The target is a SecB-like chaperone from Corynebacterium.

Target sequence: MAINCAPQDELRVQAGRIAGNANLRDIRLTQSDVRLHFVPNPTASLSVELDISPEAEIAPAIGDSAGLLLVSCGFSVTISSDAEDVTDSVATLQSEFTAAFTHTLFDEASDEELEAFANTTGLFALYPYAREYISDCTRRLGLPTLVLDLFKP

Starting minibinder: MESIEDDVEELYEFAYEAEGVDDDDEIEYDEDGDELYLIVYDKNGNYKMTIIFNRETRHYRIRRPLN

Here is the predicted structure of the unmutated complex.
Amino acid sequence: MAINCAPQDELRVQAGRIAGNANLRDIRLTQSDVRLHFVPNPTASLSVELDISPEAEIAPAIGDSAGLLLVSCGFSVTISSDAEDVTDSVATLQSEFTAAFTHTLFDEASDEELEAFANTTGLFALYPYAREYISDCTRRLGLPTLVLDLFKP
Amino acid sequence: MESIEDDVEELYEFAYEAEGVDDDDEIEYDEDGDELYLIVYDKNGNYKMTIIFNRETRHYRIRRPLN
């Protein structure tokens, strides 16, 4: 029994092949639902849980146009309080950002290659936009703002 | 089967490149079932965040204080 080539290693190699030929064309917010469920005590400790769920799909070519690879990533945020009596979240933010890539090899990509691309290149492209959006939303809800690190080497 | 070492490498890449963990931060690594954890503290030892990667779903979760 030879297991010297794990499926994950193949997916990383195949994702690298696709990523090297993908050209990012568009990023946009495609869905958003922002809710403040109650105003927390000003002294309460608040925490954030962010769930990230990227998915890829191919939008087929039409006529002579090359197809598009779409990565749609859900960013589901739950803000909670440490107050003993609170059973509901303070706020929820559910958003979806979509990135569109052009690529000459997309029609040949397997489901595993698409999954790998979504979880790496796609997510890395979308995450900064989602972080800025989430930070802005927390400010607008009157909650402490998520601080962005604007000074990187 | 997929290598846990490769998944850990991806988790660290996400932490530094996507989440922007600082080079000076201290990181503790842990495993629990299908989940890999990076527990991040600043250079003074204060808790910053937990980054969680689920090896089965391939999805990330981040937990952090807001205030």
């Amino acid at each position: 029994m030879a297991i010297n080539c794990a499926p994950q290693d193949e997916l990383r190699v195949q994702a690298g092949r696709i990523a090297g030929n993908a050209n990012l064309r568009d990023i946009r917010l495609t869905q958003s639902d922002v809710r403040l469920h109650f105003v927390p005590n000003p002294t309460a400790s608040l925490s954030v849980e962010l769930d990230i769920s990227p998915e890829a799909e191919i939008a087929p070519a039409i006529g002579d146009s090359a197809g598009l690879l779409l990565v749609s990533c859900g960013f589901s945020v739950t803000i909670s309080s440490d107050a003993e009596d609170v059973t509901d979240s303070v706020a929820t933010l559910q958003s979806e950002f979509t990135a569109a890539f052009t690529h000459t090899l997309f029609d040949e990509a397997s489901d595993e290659e698409l999954e790998a691309f979504a979880n790496t290149t796609g997510l890395f492209a979308l995450y900064p936009y989602a972080r800025e959006y989430i930070s802005d939303c927390t400010r607008r809800l009157g909650l402490p703002t998520l601080v962005l690190d604007l000074f990187k080497p | 089967m997929e290598s846990i070492e490769d998944d850990v490498e991806e988790l660290y890449e996400f932490a530094y490149e996507a989440e922007g963990v600082d080079d000076d931060d201290e990181i503790e690594y842990d495993e629990d079932g299908d989940e890999l954890y990076l527990i991040v503290y600043d250079k003074n030892g204060n808790y910053k965040m937990t980054i969680i990667f689920n090896r089965e779903t391939r999805h990330y979760r981040i937990r952090r204080p807001l205030n």

All structures and binding effects here are computed, not measured, and may be mistaken.

What happens when the binder takes Glu17→Lys, Gly20→Ala and Ile62→Arg? Helical Glu17 touches the target's Phe124, Gly20 has no steady partner, and strand residue Ile62 rests against target Leu50 and Ile52.

Prediction: The modelled interaction gets weaker. The binder shifts, Lys17 meets target Pro7 instead, and Arg62 keeps only a backbone hydrogen bond to Leu50. A charge probably suits this greasy patch poorly.

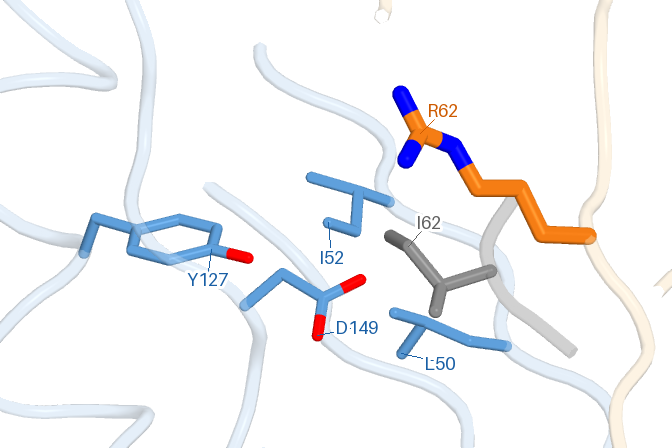
Ile62→Arg near target Leu50 and Ile52, with the old side chain gray, the new one orange and target residues blue. The close-ups each come from a single predicted structure, whose polar contacts are dashed; the text follows the consensus of the predictions, so the two can differ.

How do Glu13→Tyr, Glu19→Leu and Arg61→Lys fare? The glutamates touch the target's Phe124 and Tyr127 respectively, while Arg61, on the strand, forms a salt bridge with target Glu49.

Prediction: Computed binding goes up, making this variant the running best. Tyr13 and Leu19 offer the same rings more hydrophobic partners, and Lys61 bridges both Glu49 and Asp51 of the target. Any of these could contribute.

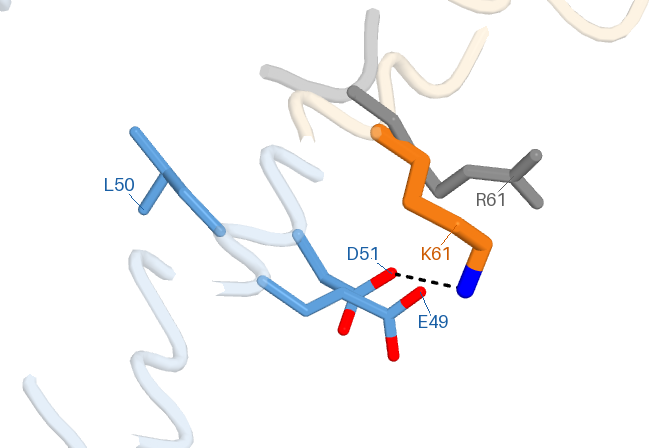
Arg61→Lys beside target Glu49 and Asp51.

What about Glu10→Asp, Lys61→Arg and Asn67→Glu? Glu10 touches the target's Arg12, Lys61 bridges its acidic pair, and terminal Asn67 hydrogen-bonds to its backbone at Ala44 and Leu46.

Prediction: These replacements are expected to hurt. Asp10 hardly reaches Arg12, Arg61 lacks the Asp51 bridge, and Glu67 loses the hydrogen bonds, plausibly because a carboxylate cannot donate them.

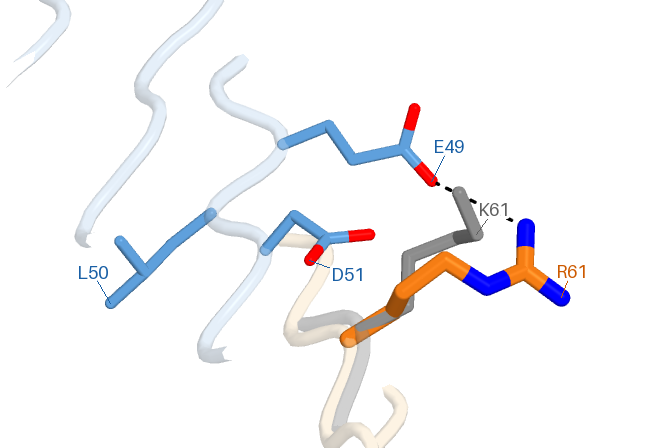
Lys61→Arg with target Glu49, Leu50 and Asp51.

Where do Glu9→Thr, Thr57→Asp and Arg64→Asn lead? Glu9 and Thr57 graze the target's Gln8 and Glu115; strand residue Arg64 contacts its Val48, Leu146 and Val147.

Prediction: Computed binding drops sharply. Thr9 meets target Leu11, Asp57 has no steady partner, and Asn64 keeps only the backbone bond to Val48. Lys61 also loses its bridge to target Glu49, but no single cause stands out.

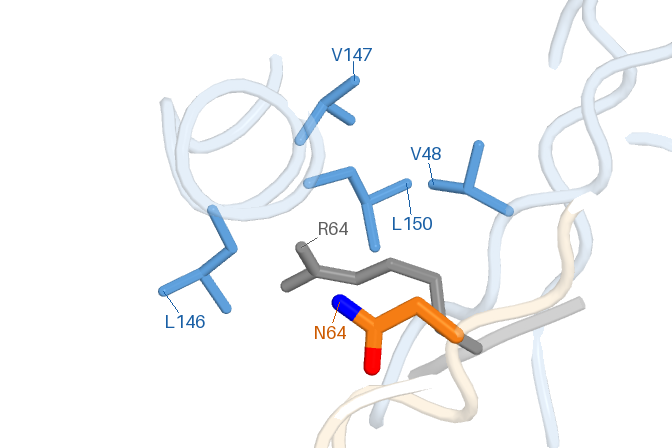
Arg64→Asn near target Val48, Leu146 and Val147.

What do Tyr60→Thr and Asn67→Glu do? Tyr60 lies against the target's Ile52 and Leu123, and Asn67 bonds to its backbone.

Prediction: The modelled interaction gets much weaker. Thr60 keeps its backbone bond to Ile52 but seems too short to cover the hydrophobic patch. Glu67 again loses its hydrogen bonds, and Lys61 loses its salt bridges.

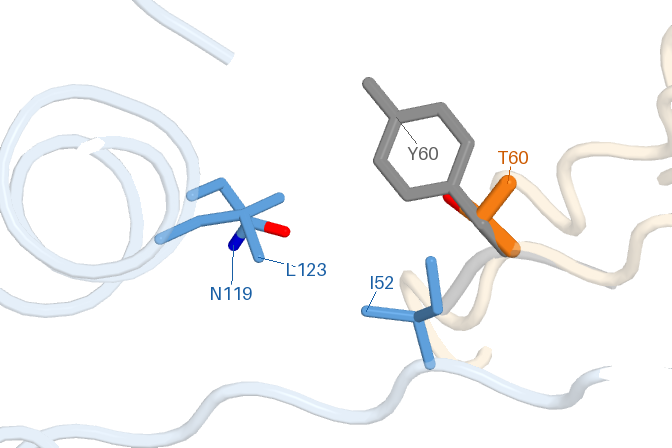
Tyr60→Thr near target Ile52 and Leu123.

How does the binder respond to Ala18→Phe and Arg58→Val? Ala18, in the helix, touches the target's Tyr127, and Arg58 contacts its Glu115 and Asn119.

Prediction: Computed binding stays about level, and the variant is not kept. Phe18 reaches target Phe124 as well, but binder Glu17 loses that contact, perhaps an even trade. Val58 still touches both partners.

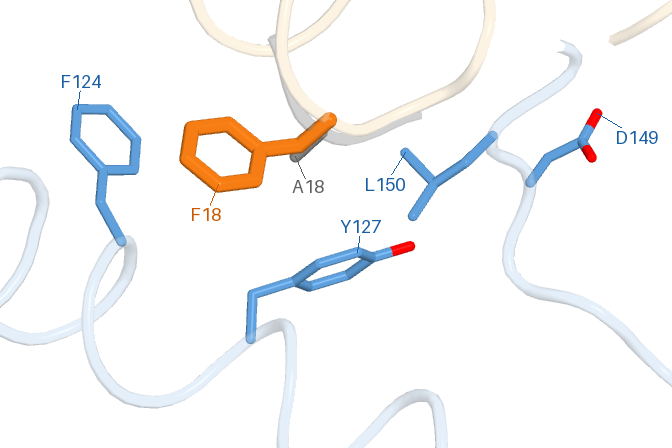
Ala18→Phe beside target Phe124 and Tyr127.

What follows from Glu2→Ile and Glu17→Pro? Glu2 sits near the target's like-charged Glu115, and Glu17 against its Phe124.

Prediction: The pair is expected to hurt. Ile2 finds target Glu112, but Pro17 leaves Phe124 and only brushes Phe151. Proline lacks a backbone NH and may disturb the helix.

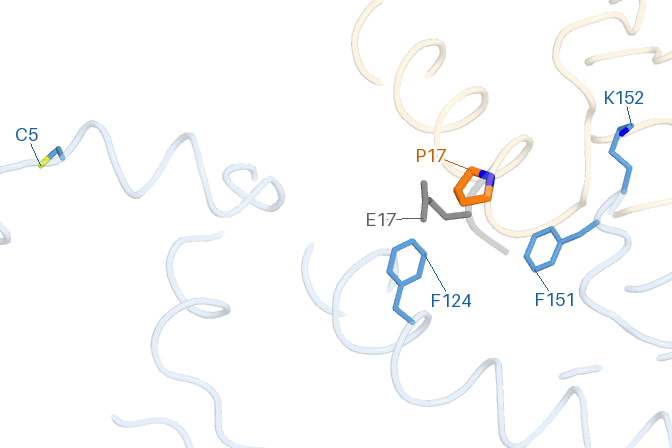
Glu17→Pro near target Phe124 and Phe151.

What comes of Phe14→Arg, Glu17→Arg and Leu66→Ile? Phe14 nestles among the target's Ile52, Leu123, Phe124 and Tyr127. Glu17 touches Phe124, and Leu66, in the tail, fills a target patch around Leu46 and Pro144.

Prediction: Computed binding falls steeply. The binder moves, both arginines bond to target backbone instead, and Ile66 reaches less of its patch. Losing Phe14's ring from a hydrophobic cluster is the likeliest cause.

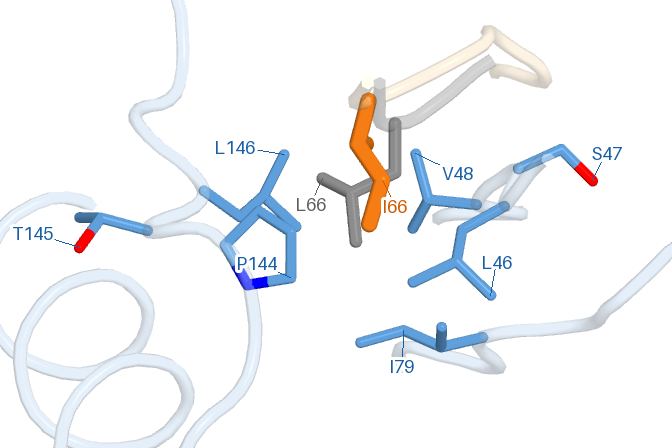
Leu66→Ile among target Leu46, Val48, Ile79 and Pro144.

And Asp6→Asn, Glu10→Asp and Leu19→Tyr? The acidic helix residues sit by the target's Arg12, and loop residue Leu19 touches its Tyr127.

Prediction: The modelled interaction gets far weaker. Asn6 and Asp10 lie near target Pro7 and Gln8, and Tyr19 adds target Asp149 and Phe151. Meanwhile binder Phe14 leaves Ile52 and Leu123, which may outweigh the gains.

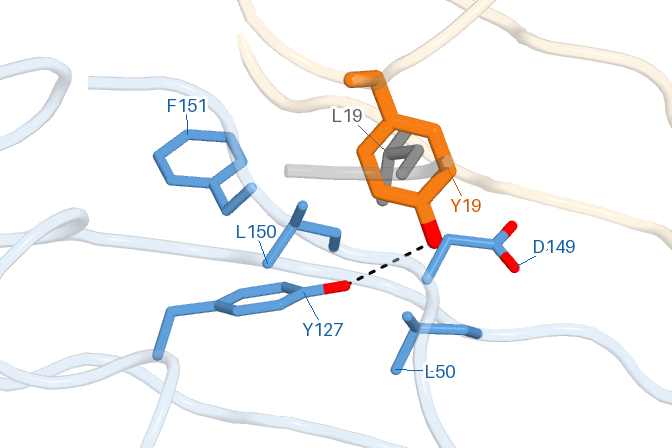
Leu19→Tyr near target Tyr127, Asp149 and Phe151.

What is the effect of Asp23→Lys and Arg64→Ala? Loop residue Asp23 has no steady partner, while Arg64 bonds to the target's backbone at Val48 and Val147 and touches Leu146.

Prediction: Computed binding rises, and this variant becomes the running best. Lys23 has no steady partner either, and Ala64 keeps only the Val48 bond. The binder resettles, with Tyr16 and Ala18 hydrogen-bonding to target Lys152. A small side chain may permit this fit, though neither replacement is tested alone.

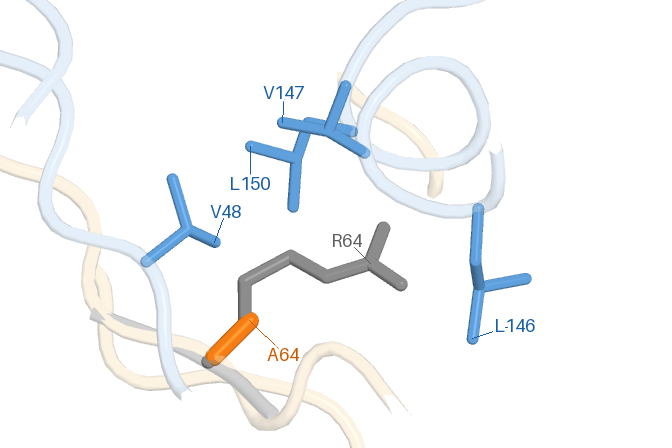
Arg64→Ala near target Val48, Leu146 and Leu150.

How do Gly20→Asp and Val21→Asp turn out? These loop residues make backbone hydrogen bonds to the target's Leu150 and Lys152.

Prediction: They are expected to hurt badly. Neither aspartate finds a steady partner, the binder repositions, and Tyr16 and Ala18 lose their Lys152 bonds. The loop may need glycine's flexibility, or may tolerate added negative charge poorly.

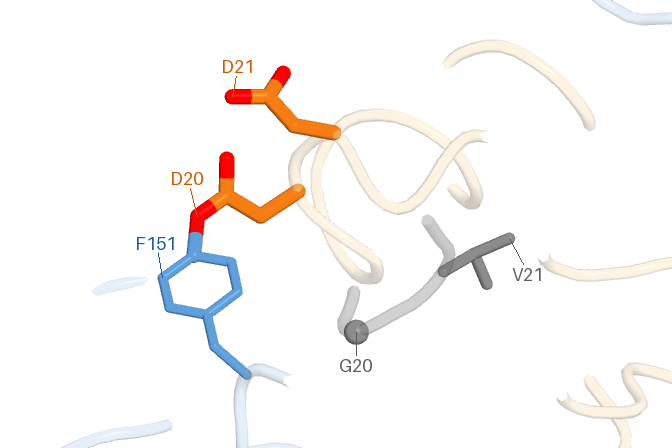
Gly20→Asp and Val21→Asp near target Phe151, with the old binder laid onto the new pose.

What happens with Ala18→Phe, Tyr60→Ser and Lys61→Arg? Ala18 touches the target's Phe124 and Tyr127 and bonds to Lys152. Tyr60 covers target Leu123, and Lys61 bridges Glu49 and Asp51.

Prediction: Computed binding goes down. Phe18 gains target Pro128 but loses the Lys152 bond, Ser60 leaves Leu123, and Arg61 bridges only Glu49. The losses probably add up.

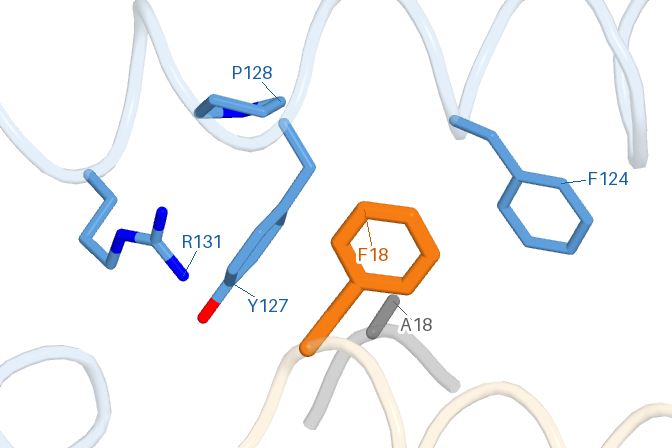
Ala18→Phe near target Phe124, Tyr127 and Pro128.

What about Met49→Lys with Lys61→Arg? The binder's Met49, on another strand, rests against target Leu150, while Lys61 bridges the acidic pair.

Prediction: The modelled interaction weakens greatly. Lys49 scarcely reaches Leu150, and Arg61 again gives up the Asp51 bridge. Methionine is likely the better hydrophobic partner for leucine.

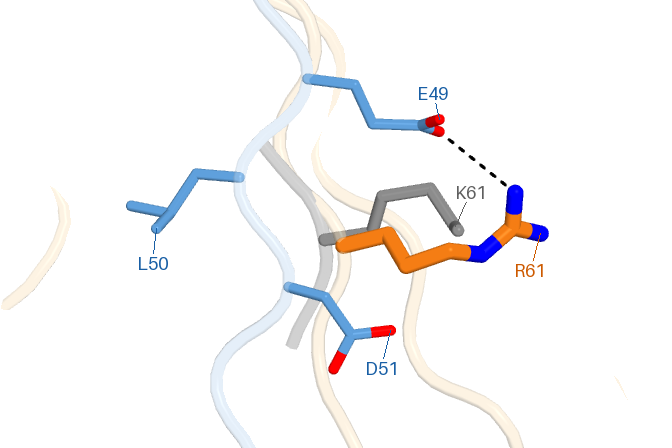
Lys61→Arg facing target Glu49 and Asp51.

Where do Tyr13→Lys and Leu66→Ile leave things? Tyr13 touches the target's Phe124, and Leu66 spans its patch from Leu46 to Pro144.

Prediction: Computed binding is essentially unchanged, so the running best stays. Lys13 only skims Phe124, and Ile66 keeps target Leu46 and Leu146 while adding Val48 and losing Ile79 and Pro144. Both positions appear to have some latitude.

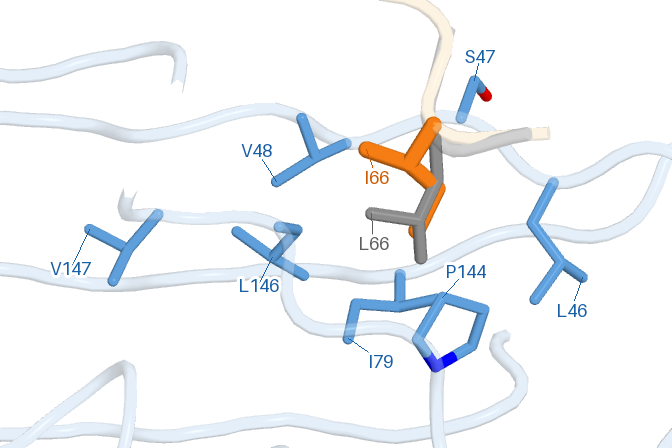
Leu66→Ile with target Leu46, Val48 and Leu146.

What do Phe53→Met and Ala64→Phe bring? Phe53 grazes the target's Asn119, and Ala64 pairs with its Val48 through the backbone.

Prediction: A large loss of binding is expected. Met53 has no steady partner. Phe64 gains side-chain contact with target Val48 and Leu150, but binder residues 16, 18 and 19 lose their Lys152 bonds, so its bulk may push the target's tail away.

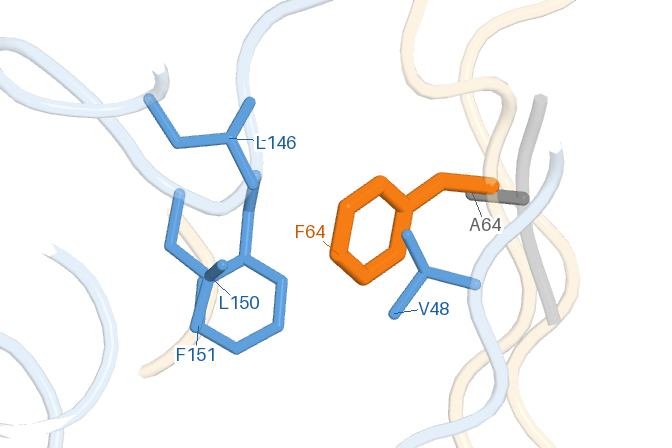
Ala64→Phe near target Val48 and Leu150.

How do Phe53→Glu, Tyr60→Phe and Lys61→Ala compare? Phe53 brushes target Asn119, Tyr60 covers Leu123, and Lys61 bridges Glu49 and Asp51.

Prediction: The modelled interaction gets weaker. Phe60 preserves tyrosine's contacts, so suspicion falls on Ala61, which cannot form salt bridges, and on Glu53, which loses the target and may unsettle the binder's fold.

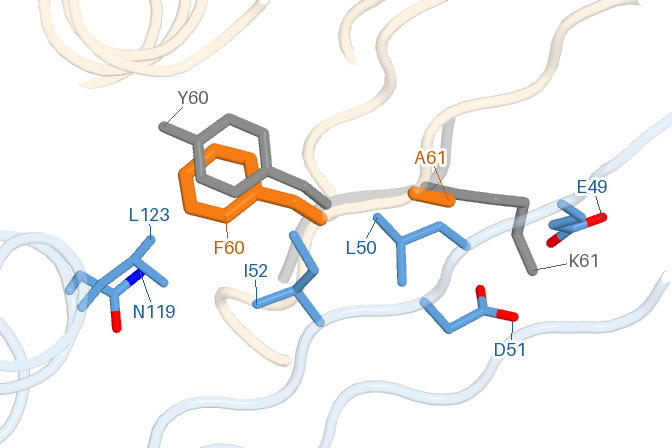
Tyr60→Phe and Lys61→Ala near target Glu49, Asp51, Ile52 and Leu123.

What results from Glu17→Trp, Lys61→Arg and Arg63→Val? Glu17 touches the target's Phe124, and both basic strand residues form salt bridges with its Glu49.

Prediction: Computed binding declines. Trp17 makes only glancing contact with Phe124. Arg61 and Val63 still touch Glu49 but form no salt bridges, probably leaving its charge poorly matched.

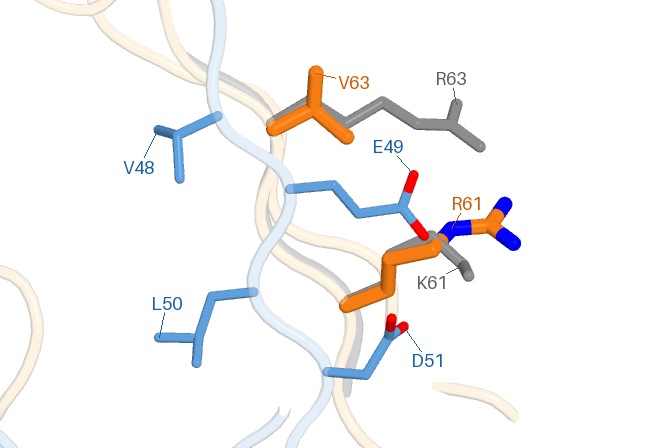
Lys61→Arg and Arg63→Val beside target Glu49 and Asp51.

What do Glu9→Tyr and Pro65→Trp do? Glu9 touches the target's Gln8, and Pro65, at the strand's end, skims its Leu46 and Ser47.

Prediction: The modelled interaction holds about steady, and the variant is not kept. Tyr9 meets target Pro7 and Glu10, and Trp65 lies along Ser45 to Ser47. These edge contacts seem to add little.

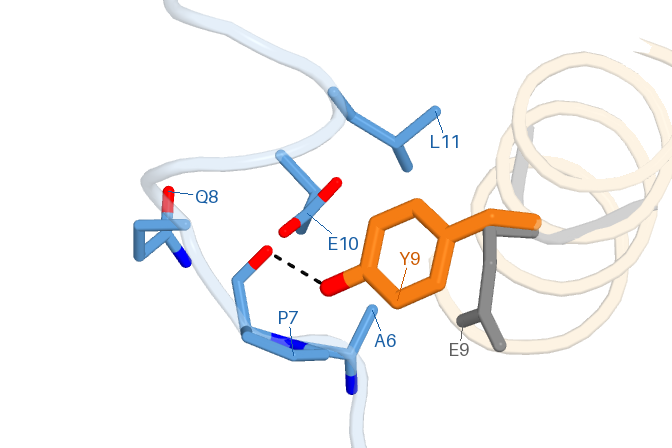
Glu9→Tyr near target Pro7, Gln8 and Glu10.

The overall best carries Glu13→Tyr, Glu19→Leu, Asp23→Lys, Arg61→Lys and Arg64→Ala, and is predicted to bind far better than the start.

Final sequence: MESIEDDVEELYYFAYEALGVDKDDEIEYDEDGDELYLIVYDKNGNYKMTIIFNRETRHYKIRAPLN

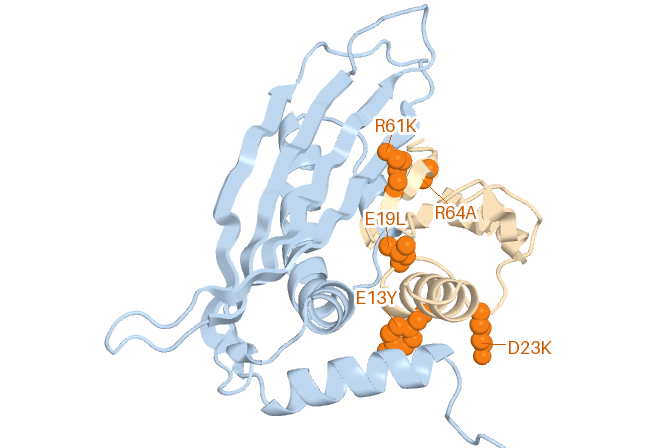
The final complex, with the target pale blue, the binder pale orange and side chains that differ from the start as orange spheres.

The predictions favor a binder strand whose backbone pairs with the target's Leu46, Val48, Leu50 and Ile52. Along it, they favor an aromatic at binder position 60, a hydrophobic residue at 62, small alanine at 64, and Lys61 and Arg63 facing the target's acidic strand residues. At the tail, leucine or isoleucine suits 66, and Asn67 supplies hydrogen bonds.

On the helix, they favor Phe14 against the target's Ile52, Leu123 and Phe124. Binder residues 16 to 21, including Gly20, hold the target's tail from Leu150 to Lys152 largely through backbone bonds, with binder Met49 against Leu150.

Most replacements are tested together, so individual blame is uncertain. Still, the predictions argue against charges at 14, 49 and 62, proline at 17, aspartates at 20 and 21, arginine at 61 and bulk at 64. Extra contacts alone are not expected to help if they displace existing ones.